The target was a DUF2513 domain-containing protein from Planktomarina, and the sequence used may be just one domain of it. The site spanned helices and adjoining loops and strands, with a mixture of acidic, basic and hydrophobic side chains.

Target sequence: MKSDDDFIRQLLLECEQSDDIHLVARLRLNPSNDELKRYHHIKLLSDAGYFTPVGKHVYRMTNQGYDYLEAIKNETVWAKTKEEVTKLGGATVDMIKDIAVALIKREFAEKLGISL

The binder was an antibody Fv, numbered here sequentially along each chain.

Starting sequences: VH: EVKLHQSGAELVNPGASVKISCKAPGYLLTYNFFEWVKQRPGHGLEWIGEINMSENKPNYNEKFKDKATFTADTSSNTAYMQLSSLTSDDSAVYYCAKIPARYWGQGTTVTVSS VL: DIELTQSPSSMYASLGERVTITCKASQDIDNSVNWFQQKPGKSPKTLIYHANILGDGVPSRFSGSGSGQDYSLIISSLEFEDMGIYYCLQDYDNIFTFGGGTKLELK

Structure prediction before any mutation:
Amino acid sequence: MKSDDDFIRQLLLECEQSDDIHLVARLRLNPSNDELKRYHHIKLLSDAGYFTPVGKHVYRMTNQGYDYLEAIKNETVWAKTKEEVTKLGGATVDMIKDIAVALIKREFAEKLGISL
Amino acid sequence: EVKLHQSGAELVNPGASVKISCKAPGYLLTYNFFEWVKQRPGHGLEWIGEINMSENKPNYNEKFKDKATFTADTSSNTAYMQLSSLTSDDSAVYYCAKIPARYWGQGTTVTVSS
Amino acid sequence: DIELTQSPSSMYASLGERVTITCKASQDIDNSVNWFQQKPGKSPKTLIYHANILGDGVPSRFSGSGSGQDYSLIISSLEFEDMGIYYCLQDYDNIFTFGGGTKLELK
């Protein structure tokens, strides 16, 4: 199943907005495509170090996950990041983070009138 | 805690239909199922079924397949349940929920006049 | 269909007492059990999900335990506001089922 960067962003936003740190990634019998998509993306983020297992079928977001969310949370930054990812023909989660951080740094440099 | 907002109480005649709405906050989008639950006065909770909002695909408890019809509006994050051919047995409080259930609606009382 | 047998159907308990309510499934449900509290005239409130995870804003005196077919809701020290009806629900299968409920009353 191919990764969906917009779904990943939405999942992390939902995790941040919850007071509950727990994320359950369990498949019902005969799971729907939506259930498979959510399950796959939680596993992908765990493999990338953005989630970590804390119990049977239970995950929490890591500091690395929060750092990624912070980089991509802003709607304008996210839109520009996706635009750059499309120019590259795709990117890993780590590459998307680096692009978003670079865009943020350039914006601050322009506002402060300094050269990076 | 009540996080889902349901439409108001209904007083209806036998044989009529009623449509109940359930709206979730926008931040609950990655789990797309809405569950519907019936509770008659003095009785326990009964699962009616669910709708997968993104696929617009209902799944009914066999007991309710001829009574309830589920629809959804993804743009408003709102699920609907229509109850048809109402009888006194349909007088109950109806809840929506998201399961694994951390969120419930406030309930919608349907009263079928005798 | 996965049956949930909830016990007891009703009970009396004293303030400060430890209360245990059980839910037995007709098959292994892999921690796919949820516990709800319902007070008169109110909607159900999620206490525990995934067998043992405390819901948002639920007092720490509530806990869940169990595995396989056998699950319990535990109130470590009963408070006056804990009176009501308690339900378990399995969400292991595509057809969800509730337990019959447990009415908890003060002595």
């Amino acid at each position: 199943m191919k990764s969906d960067d917009d779904f990943i962003r939405q999942l992390l936003l939902e995790c941040e907005q919850s007071d509950d740190i727990h994320l359950v990634a369990r498949l019902r019998l005969n799971p729907s495509n939506d259930e498979l998509k959510r399950y796959h993306h939680i596993k992908l983020l765990s493999d990338a170090g953005y989630f970590t297992p804390v119990g049977k079928h239970v995950y929490r977001m890591t500091n690395q996950g929060y750092d990624y969310l912070e980089a991509i949370k802003n709607e304008t930054v996210w839109a520009k990041t996706k635009e750059e990812v499309t120019k590259l023909g795709g990117a890993t989660v780590d590459m998307i983070k680096d692009i978003a951080v670079a865009l943020i740094k350039r914006e601050f440099a322009e506002k402060l009138g300094i050269s990076l | 805690e009540v996080k889902l907002h349901q439409s108001g109480a209904e007083l209806v005649n036998p044989g009529a239909s009623v449509k109940i709405s359930c709206k979730a906050p926008g931040y609950l989008l990655t789990y797309n199922f809405f569950e519907w639950v019936k509770q008659r006065p003095g009785h326990g909770l009964e699962w009616i079924g669910e709708i997968n909002m993104s696929e617009n695909k209902p799944n009914y408890n066999e007991k309710f397949k001829d009574k309830a019809t589920f629809t959804a509006d993804t743009s408003s994050n709102t699920a609907y349940m229509q109850l048809s051919s109402l009888t006194s047995d349909d007088s109950a409080v109806y809840y929506c929920a998201k399961i694994p259930a951390r969120y419930w609606g406030q309930g919608t009382t349907v009263t079928v006049s005798s | 269909d996965i049956e949930l047998t909830q016990s007891p159907s009703s009970m009396y308990a004293s303030l400060g007492e430890r209360v245990t309510i059980t839910c037995k499934a007709s098959q292994d449900i892999d921690n796919s059990v949820n516990w709800f509290q319902q007070k008169p005239g109110k909607s159900p409130k999620t206490l525990i999900y995934h067998a043992n995870i405390l819901g948002d804003g639920v007092p720490s005196r509530f806990s869940g335990s169990g595995s396989g077919q056998d699950y319990s809701l535990i109130i470590s020290s009963l408070e006056f506001e804990d009176m009501g009806i308690y339900y378990c629900l399995q969400d292991y299968d595509n057809i969800f089922t509730f337990g019959g409920g447990t009415k908890l009353e003060l002595k």

Every structure and every change in binding came from computation, and none was measured. At the start, the heavy-chain CDR-H1 and CDR-H2 loops faced the target helices carrying E14 and D34, while the light chain covered target D20 to L29 and K56 to V58. Each round was compared with the best design so far, called the parent sequence.

Round 1 combined heavy-chain R102K with light-chain N94H. The arginine, in CDR-H3, had formed a salt bridge with target D20, and the asparagine, in CDR-L3, a hydrogen bond to the backbone of target L29. Predicted binding was essentially unchanged, so the parent sequence stayed. Lysine preserved the charge and the bridge, while histidine only grazed target R28, suggesting that the asparagine's bond was dispensable.

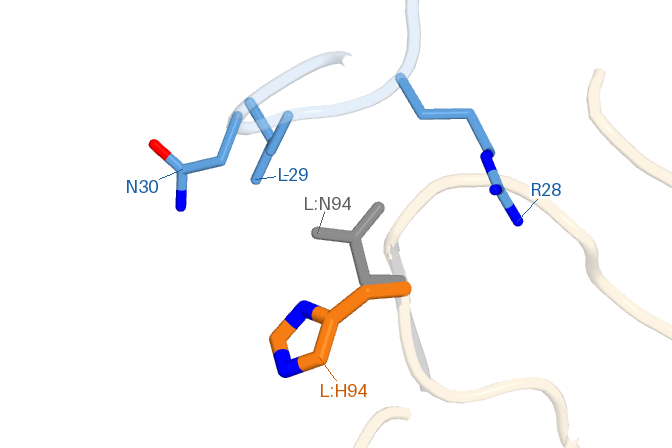
Light-chain N94H near target R28, L29 and N30, with the old side chain gray, the new one orange and target residues blue. Here and below, any dashes link polar atoms that lie close in one sampled model; only those that persist from model to model count as bonds in the text.

Round 2 made heavy-chain N52E and S54T in CDR-H2, where both original residues hydrogen-bonded to target D34. The pair was predicted to impair binding and was dropped. Neither replacement kept its bond, the pose shifted, and heavy-chain L29 lost its hold on target Q10 and E14. Bringing a carboxylate toward target D34 and E35 was plausibly unfavorable, though threonine's branching could also have contributed.

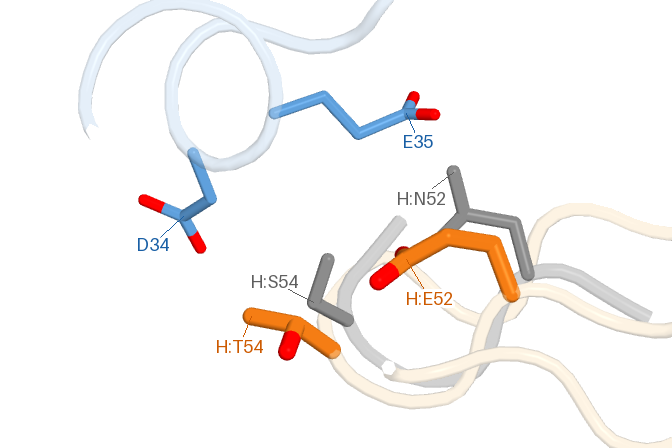
Heavy-chain N52E and S54T near target D34 and E35, with the old binder laid onto the new pose.

Round 3 paired heavy-chain R102K with light-chain Y49H. Both old residues engaged target D20, and the framework tyrosine also lay against target V24. The variant came out level in the prediction and was not kept. Lysine's salt bridge and histidine's hydrogen bond still satisfied D20, which may explain why losing the tyrosine's packing mattered little.

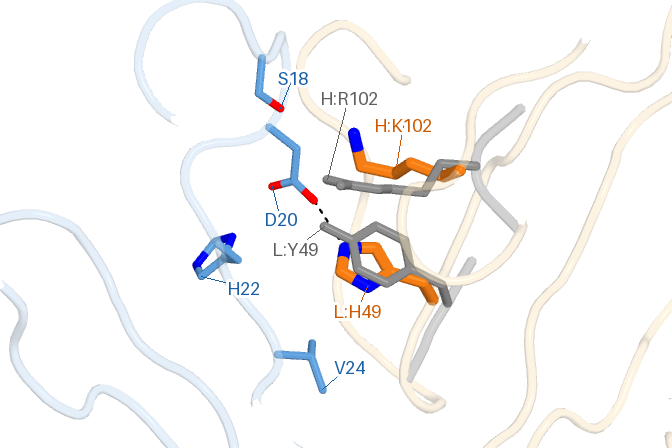
Light-chain Y49H and heavy-chain R102K near target S18, D20, H22 and V24.

Round 4 tried heavy-chain T30R and light-chain Y92H. The CDR-H1 threonine had nestled against target F7, Q10, L11 and E14, hydrogen-bonding to E14, while the CDR-L3 tyrosine met target L29 through packing and a backbone bond. The swaps were expected neither to help nor to hurt, and the parent sequence stood. Histidine kept the L29 contacts, but arginine found no stable partner. The contacts did not explain why that loss cost so little.

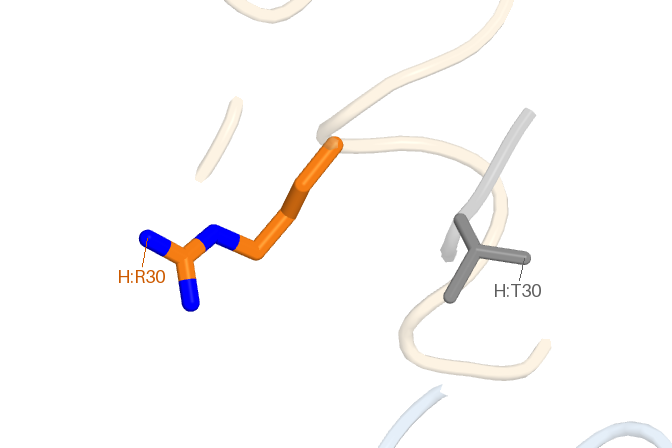
Heavy-chain T30R, with the old binder laid onto the new pose and no target residue close enough to draw.

Round 5 made heavy-chain Y27R and T30A in CDR-H1, replacing the tyrosine resting on target Q17 and the threonine beside target E14. Predicted binding hardly moved, and neither swap was retained. Arginine only brushed E14, and alanine lightly touched target L11, E14 and R38. This part of the loop seemed to contribute less than its contacts implied.

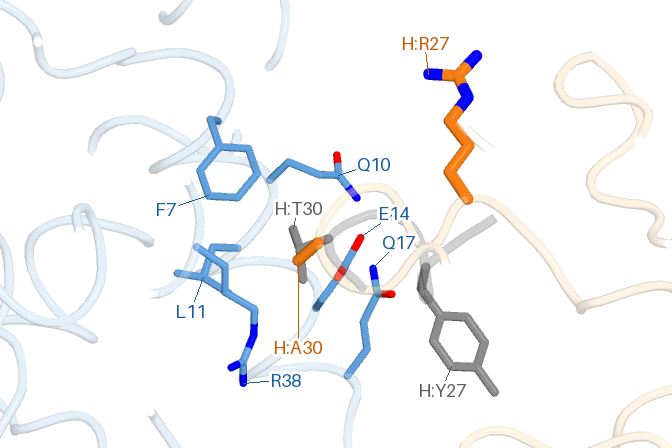
Heavy-chain Y27R and T30A near target F7, Q10, L11, E14, Q17 and R38.

Round 6 brought heavy-chain F33L together with light-chain I53V. The CDR-H1 phenylalanine had leaned on target R28 and E35, and the CDR-L2 isoleucine on target H22 and V58. The design was predicted to bind about as tightly as the parent sequence, which remained. Leucine reached only E35, while valine kept both of isoleucine's partners. Somewhat smaller hydrophobic side chains apparently sufficed here.

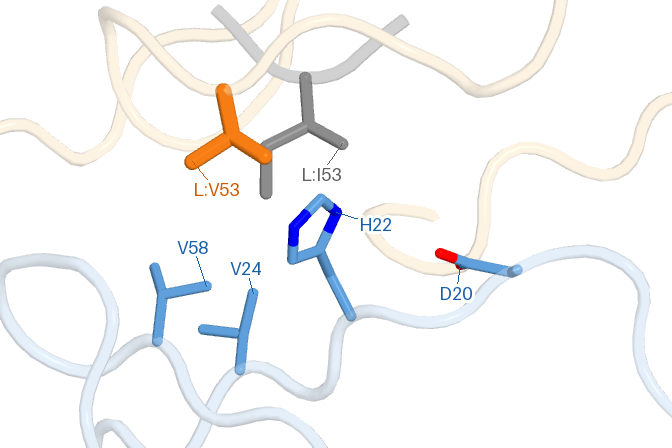
Light-chain I53V near target D20, H22, V24 and V58.

Round 7 tested heavy-chain L29K and T30A. Leucine had touched target Q10 and threonine the surrounding helix face, and each bonded to target E14 through its backbone. The prediction showed no real difference, so both swaps were set aside. The backbone bonds survived, and alanine still packed against target F7 and L11. Main-chain bonds can outlast a side-chain change, which probably contributed to this tolerance.

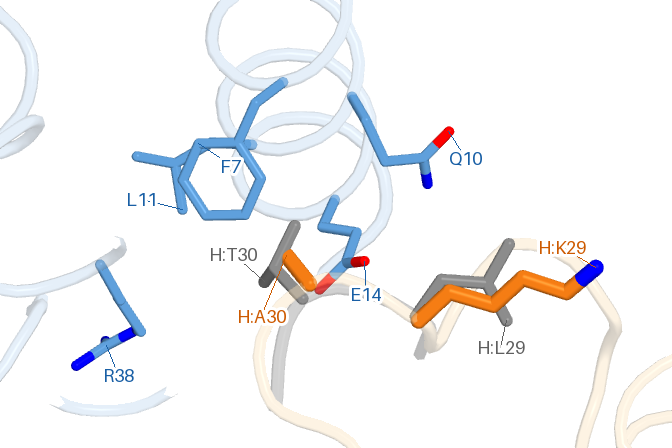
Heavy-chain L29K and T30A near target F7, Q10, L11, E14 and R38.

Round 8 introduced light-chain I53L and Y92L. Isoleucine had covered target H22 and V58, while tyrosine packed against target L29 and shared a backbone bond with it. The pair was predicted to improve binding and became the parent sequence. Both leucines kept those same contacts. A better fit to the nonpolar surfaces was plausible, but the contacts showed no clear cause, and neither swap could be credited alone.

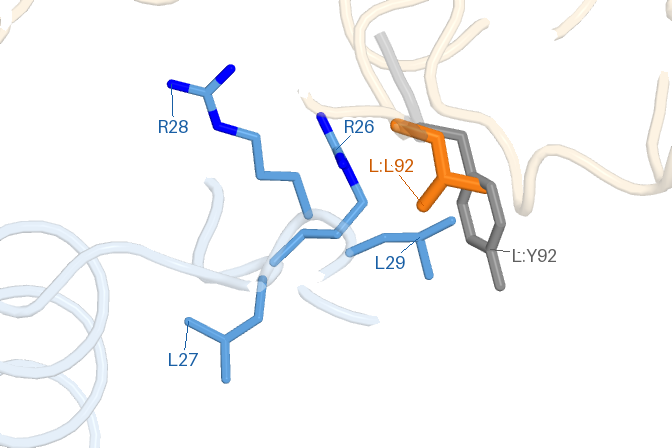
Light-chain Y92L near target R26, L27, R28 and L29.

Round 9 made light-chain S32R and L53S. The CDR-L1 serine had hydrogen-bonded to and packed against target R26, and the leucine sat on target H22 and V58. The variant was predicted to bind far more weakly and was discarded. It could not be placed reliably on the target, so its contacts were unknown. A bulky cation beside R26 might have been repelled, and serine would have offered V58 little hydrophobic cover.

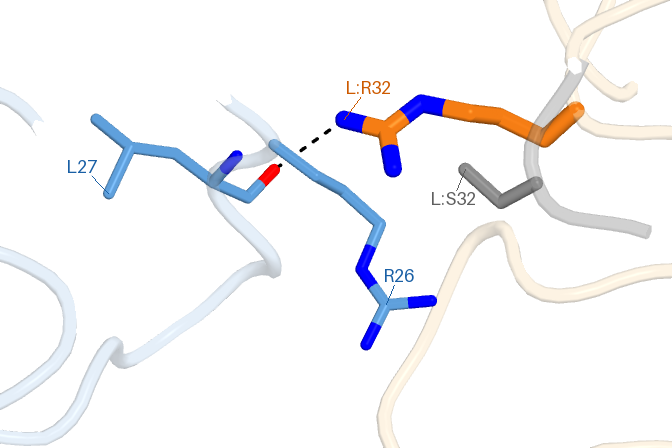
Light-chain S32R near target R26 and L27.

Round 10 combined heavy-chain F33Y with light-chain D93L. Phenylalanine had rested on target R28 and E35, while the CDR-L3 aspartate only skimmed target R28 and L29. These swaps were predicted to diminish binding and were not adopted. Tyrosine added a hydrogen bond to E35, and the new leucine packed against L29, but light-chain L92 lost its own packing there. The neighboring leucines may have competed for one surface, and added contacts did not guarantee a predicted gain.

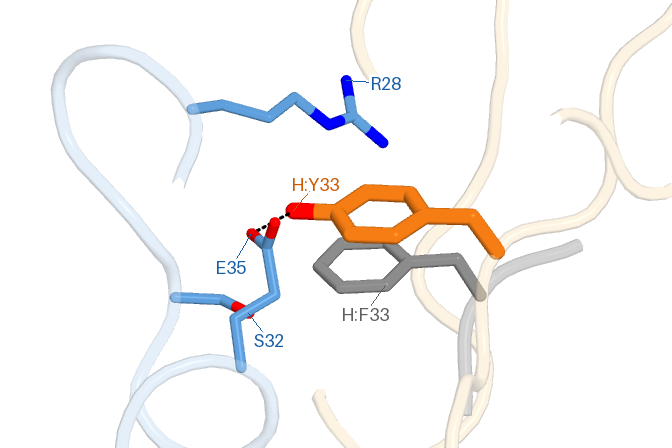
Heavy-chain F33Y near target R28, S32 and E35.

Round 11 tried light-chain L53V and D93K, changing the leucine on target H22 and V58 and the aspartate at the edge of target R28 and L29. The design came out behind in the prediction, leaving the parent sequence in place. Valine kept its partners and lysine lay against L29, but hydrogen bonds to target D20, N33 and H57 disappeared elsewhere. A long cation near R28 may have been unwelcome, or valine may have fitted less well than leucine.

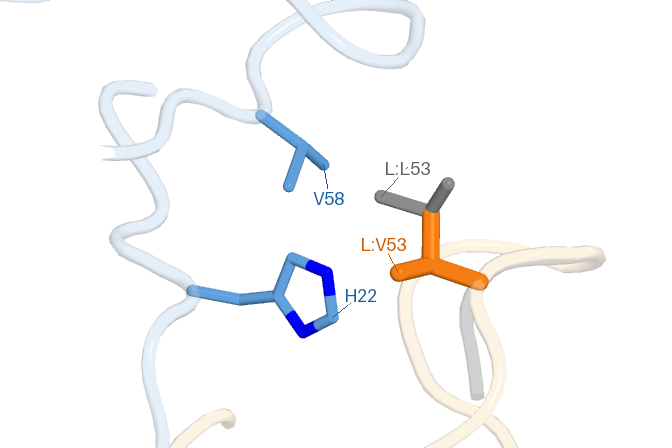
Light-chain L53V near target H22 and V58, with the old binder laid onto the new pose.

Round 12 paired heavy-chain S54N with light-chain D93G. Serine had hydrogen-bonded to target D34, and aspartate had made only glancing contact with target R28 and L29. The pair was predicted to boost binding and became the new parent sequence. Asparagine kept the D34 bond and added packing, while light-chain G93 and N94 both made backbone bonds to R28. Glycine's flexibility may have let CDR-L3 settle around that arginine, though either swap could have supplied the gain.

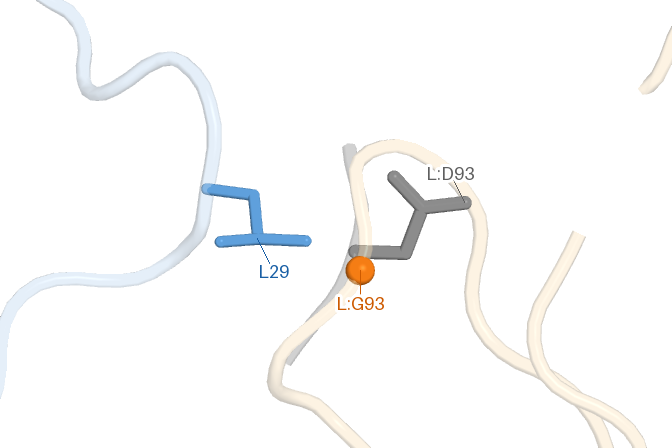
Light-chain D93G near target L29.

Round 13 made heavy-chain Y27E and light-chain F96Y. By then the tyrosine only brushed target Q10, E14 and Q17, whereas the CDR-L3 phenylalanine packed against target R28. Predicted binding held steady, and the parent sequence was retained. Glutamate made no lasting contact, and the new tyrosine kept the R28 packing while adding a hydrogen bond. Either aromatic ring seemed to suit that arginine.

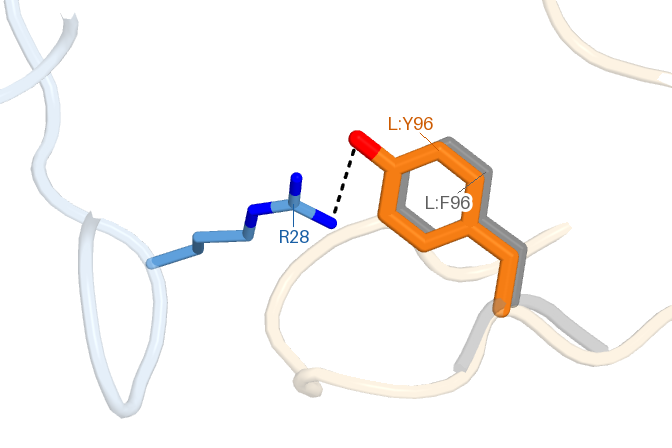
Light-chain F96Y near target R28.

Round 14 tested heavy-chain E55D and light-chain G93S. The CDR-H2 glutamate had bonded to the backbone of target N33 and D34, and glycine to target R28. The variant came out roughly even in the prediction and was not carried forward. The shorter aspartate lost those bonds and sat near D34's like charge, while serine also lost the R28 bond. Restored packing of heavy-chain F33 on R28 and light-chain S32 on target R26 may have compensated.

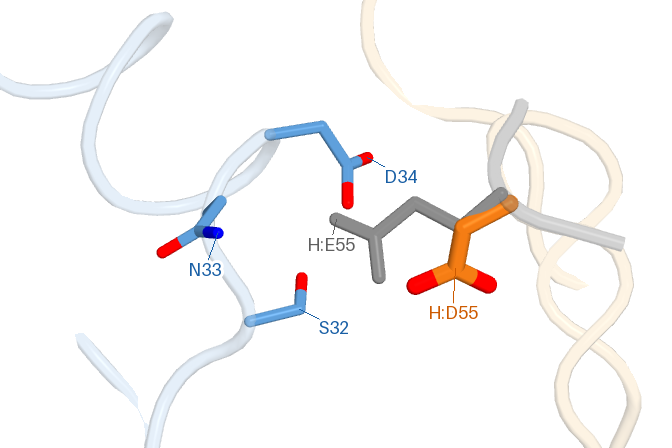
Heavy-chain E55D near target S32, N33 and D34.

Round 15 made heavy-chain N52Y and N54R. The first asparagine lay loosely by target S32 and D34, and the second packed against and hydrogen-bonded to D34. The swaps were expected to hurt binding greatly and were rejected. Tyrosine packed on D34, but arginine made no stable contact despite its complementary charge, and CDR-H1 lost contacts with target F7, L11 and E14. The larger side chains probably fitted poorly in this space.

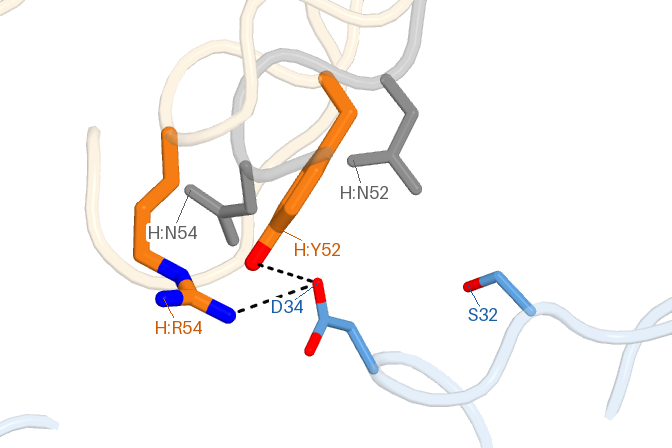
Heavy-chain N52Y and N54R near target S32 and D34.

Round 16 combined heavy-chain L29S with light-chain L54K. The former leucine had a backbone bond to target E14, and the latter, in CDR-L2, scarcely reached target D20. Predicted binding was about the same, so the parent sequence stayed. Serine only grazed E14, and lysine formed no salt bridge with D20. Both side chains appeared to be peripheral.

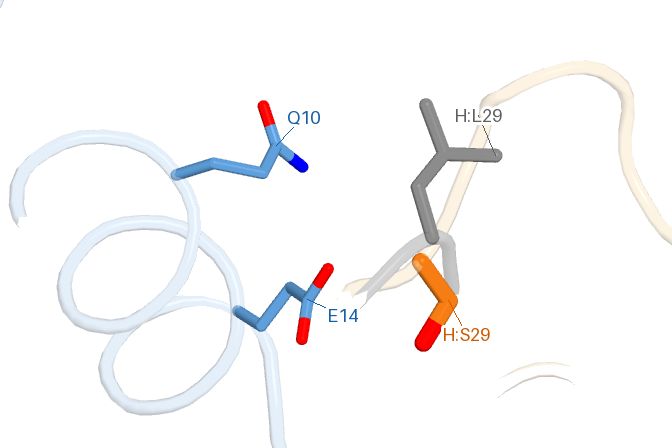
Heavy-chain L29S near target Q10 and E14.

Round 17 tried heavy-chain Y27H and light-chain D56N. Tyrosine had skimmed target Q10, E14 and Q17, while the CDR-L2 aspartate sat near the like charge of target D20. The pair had no appreciable predicted effect and was not kept. Histidine remained marginal, and asparagine touched target D19. Removing the charge brought no evident benefit, perhaps because water had already screened the repulsion.

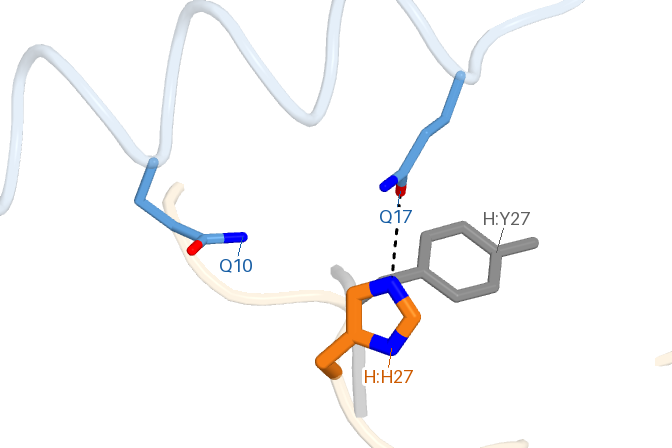
Heavy-chain Y27H near target Q10 and Q17.

Round 18 made light-chain D30L and F96D. The CDR-L1 aspartate had formed a salt bridge with target K56 and a hydrogen bond to target H57, and phenylalanine had packed against target R28. The variant fell far behind in the prediction and was discarded. No trustworthy binding arrangement emerged. Leucine could not have replaced the polar bonds, nor aspartate the ring's broad surface, and either loss might have been responsible.

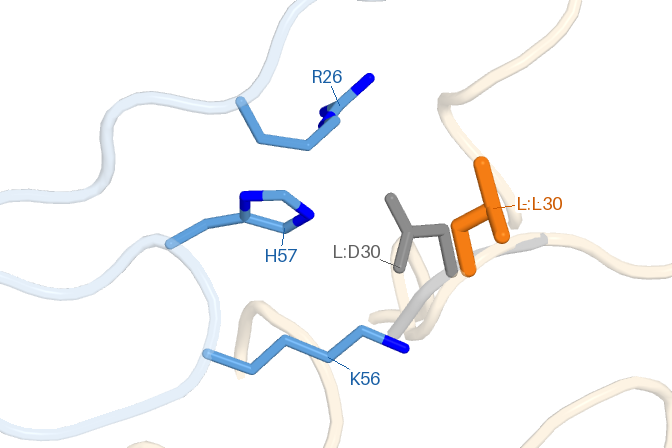
Light-chain D30L near target R26, K56 and H57, with the variant laid onto the earlier design's pose.

The best design was the one from round 12, carrying heavy-chain S54N and light-chain I53L, Y92L and D93G. It was predicted to bind far more tightly than the starting design, with a confidently modelled interface.

Final sequences: VH: EVKLHQSGAELVNPGASVKISCKAPGYLLTYNFFEWVKQRPGHGLEWIGEINMNENKPNYNEKFKDKATFTADTSSNTAYMQLSSLTSDDSAVYYCAKIPARYWGQGTTVTVSS VL: DIELTQSPSSMYASLGERVTITCKASQDIDNSVNWFQQKPGKSPKTLIYHANLLGDGVPSRFSGSGSGQDYSLIISSLEFEDMGIYYCLQDLGNIFTFGGGTKLELK

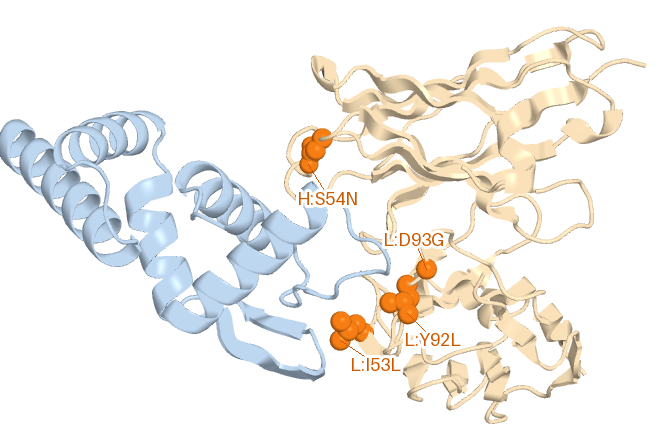
The whole final complex, with the target pale blue, the binder pale orange and the side chains that differ from the start as orange spheres.

Although the swaps always came in pairs, the predictions favored a consistent chemistry. Around target R26 to L29, they favored a small polar residue at light-chain 32, leucine at 92, glycine or serine at 93 and an aromatic ring at 96. Light-chain D91 and heavy-chain E50, never varied, supplied salt bridges to target R26 and R28. Target H22 and V58 suited an aliphatic side chain at light-chain 53, with leucine in the best design, and target K56 and H57 suited aspartate at light-chain 30. Target D34 was best met by compact, neutral hydrogen-bond donors, with asparagine at heavy-chain 52 and 54. Target D20 accepted either arginine or lysine at heavy-chain 102, and heavy-chain 27, 29 and 30 tolerated varied side chains.

The predictions argued against bulk or charge at heavy-chain 52 and 54, long side chains at light-chain 32 and 93, and giving up the hydrophobic character of light-chain 53 and 96 or the acid at light-chain 30.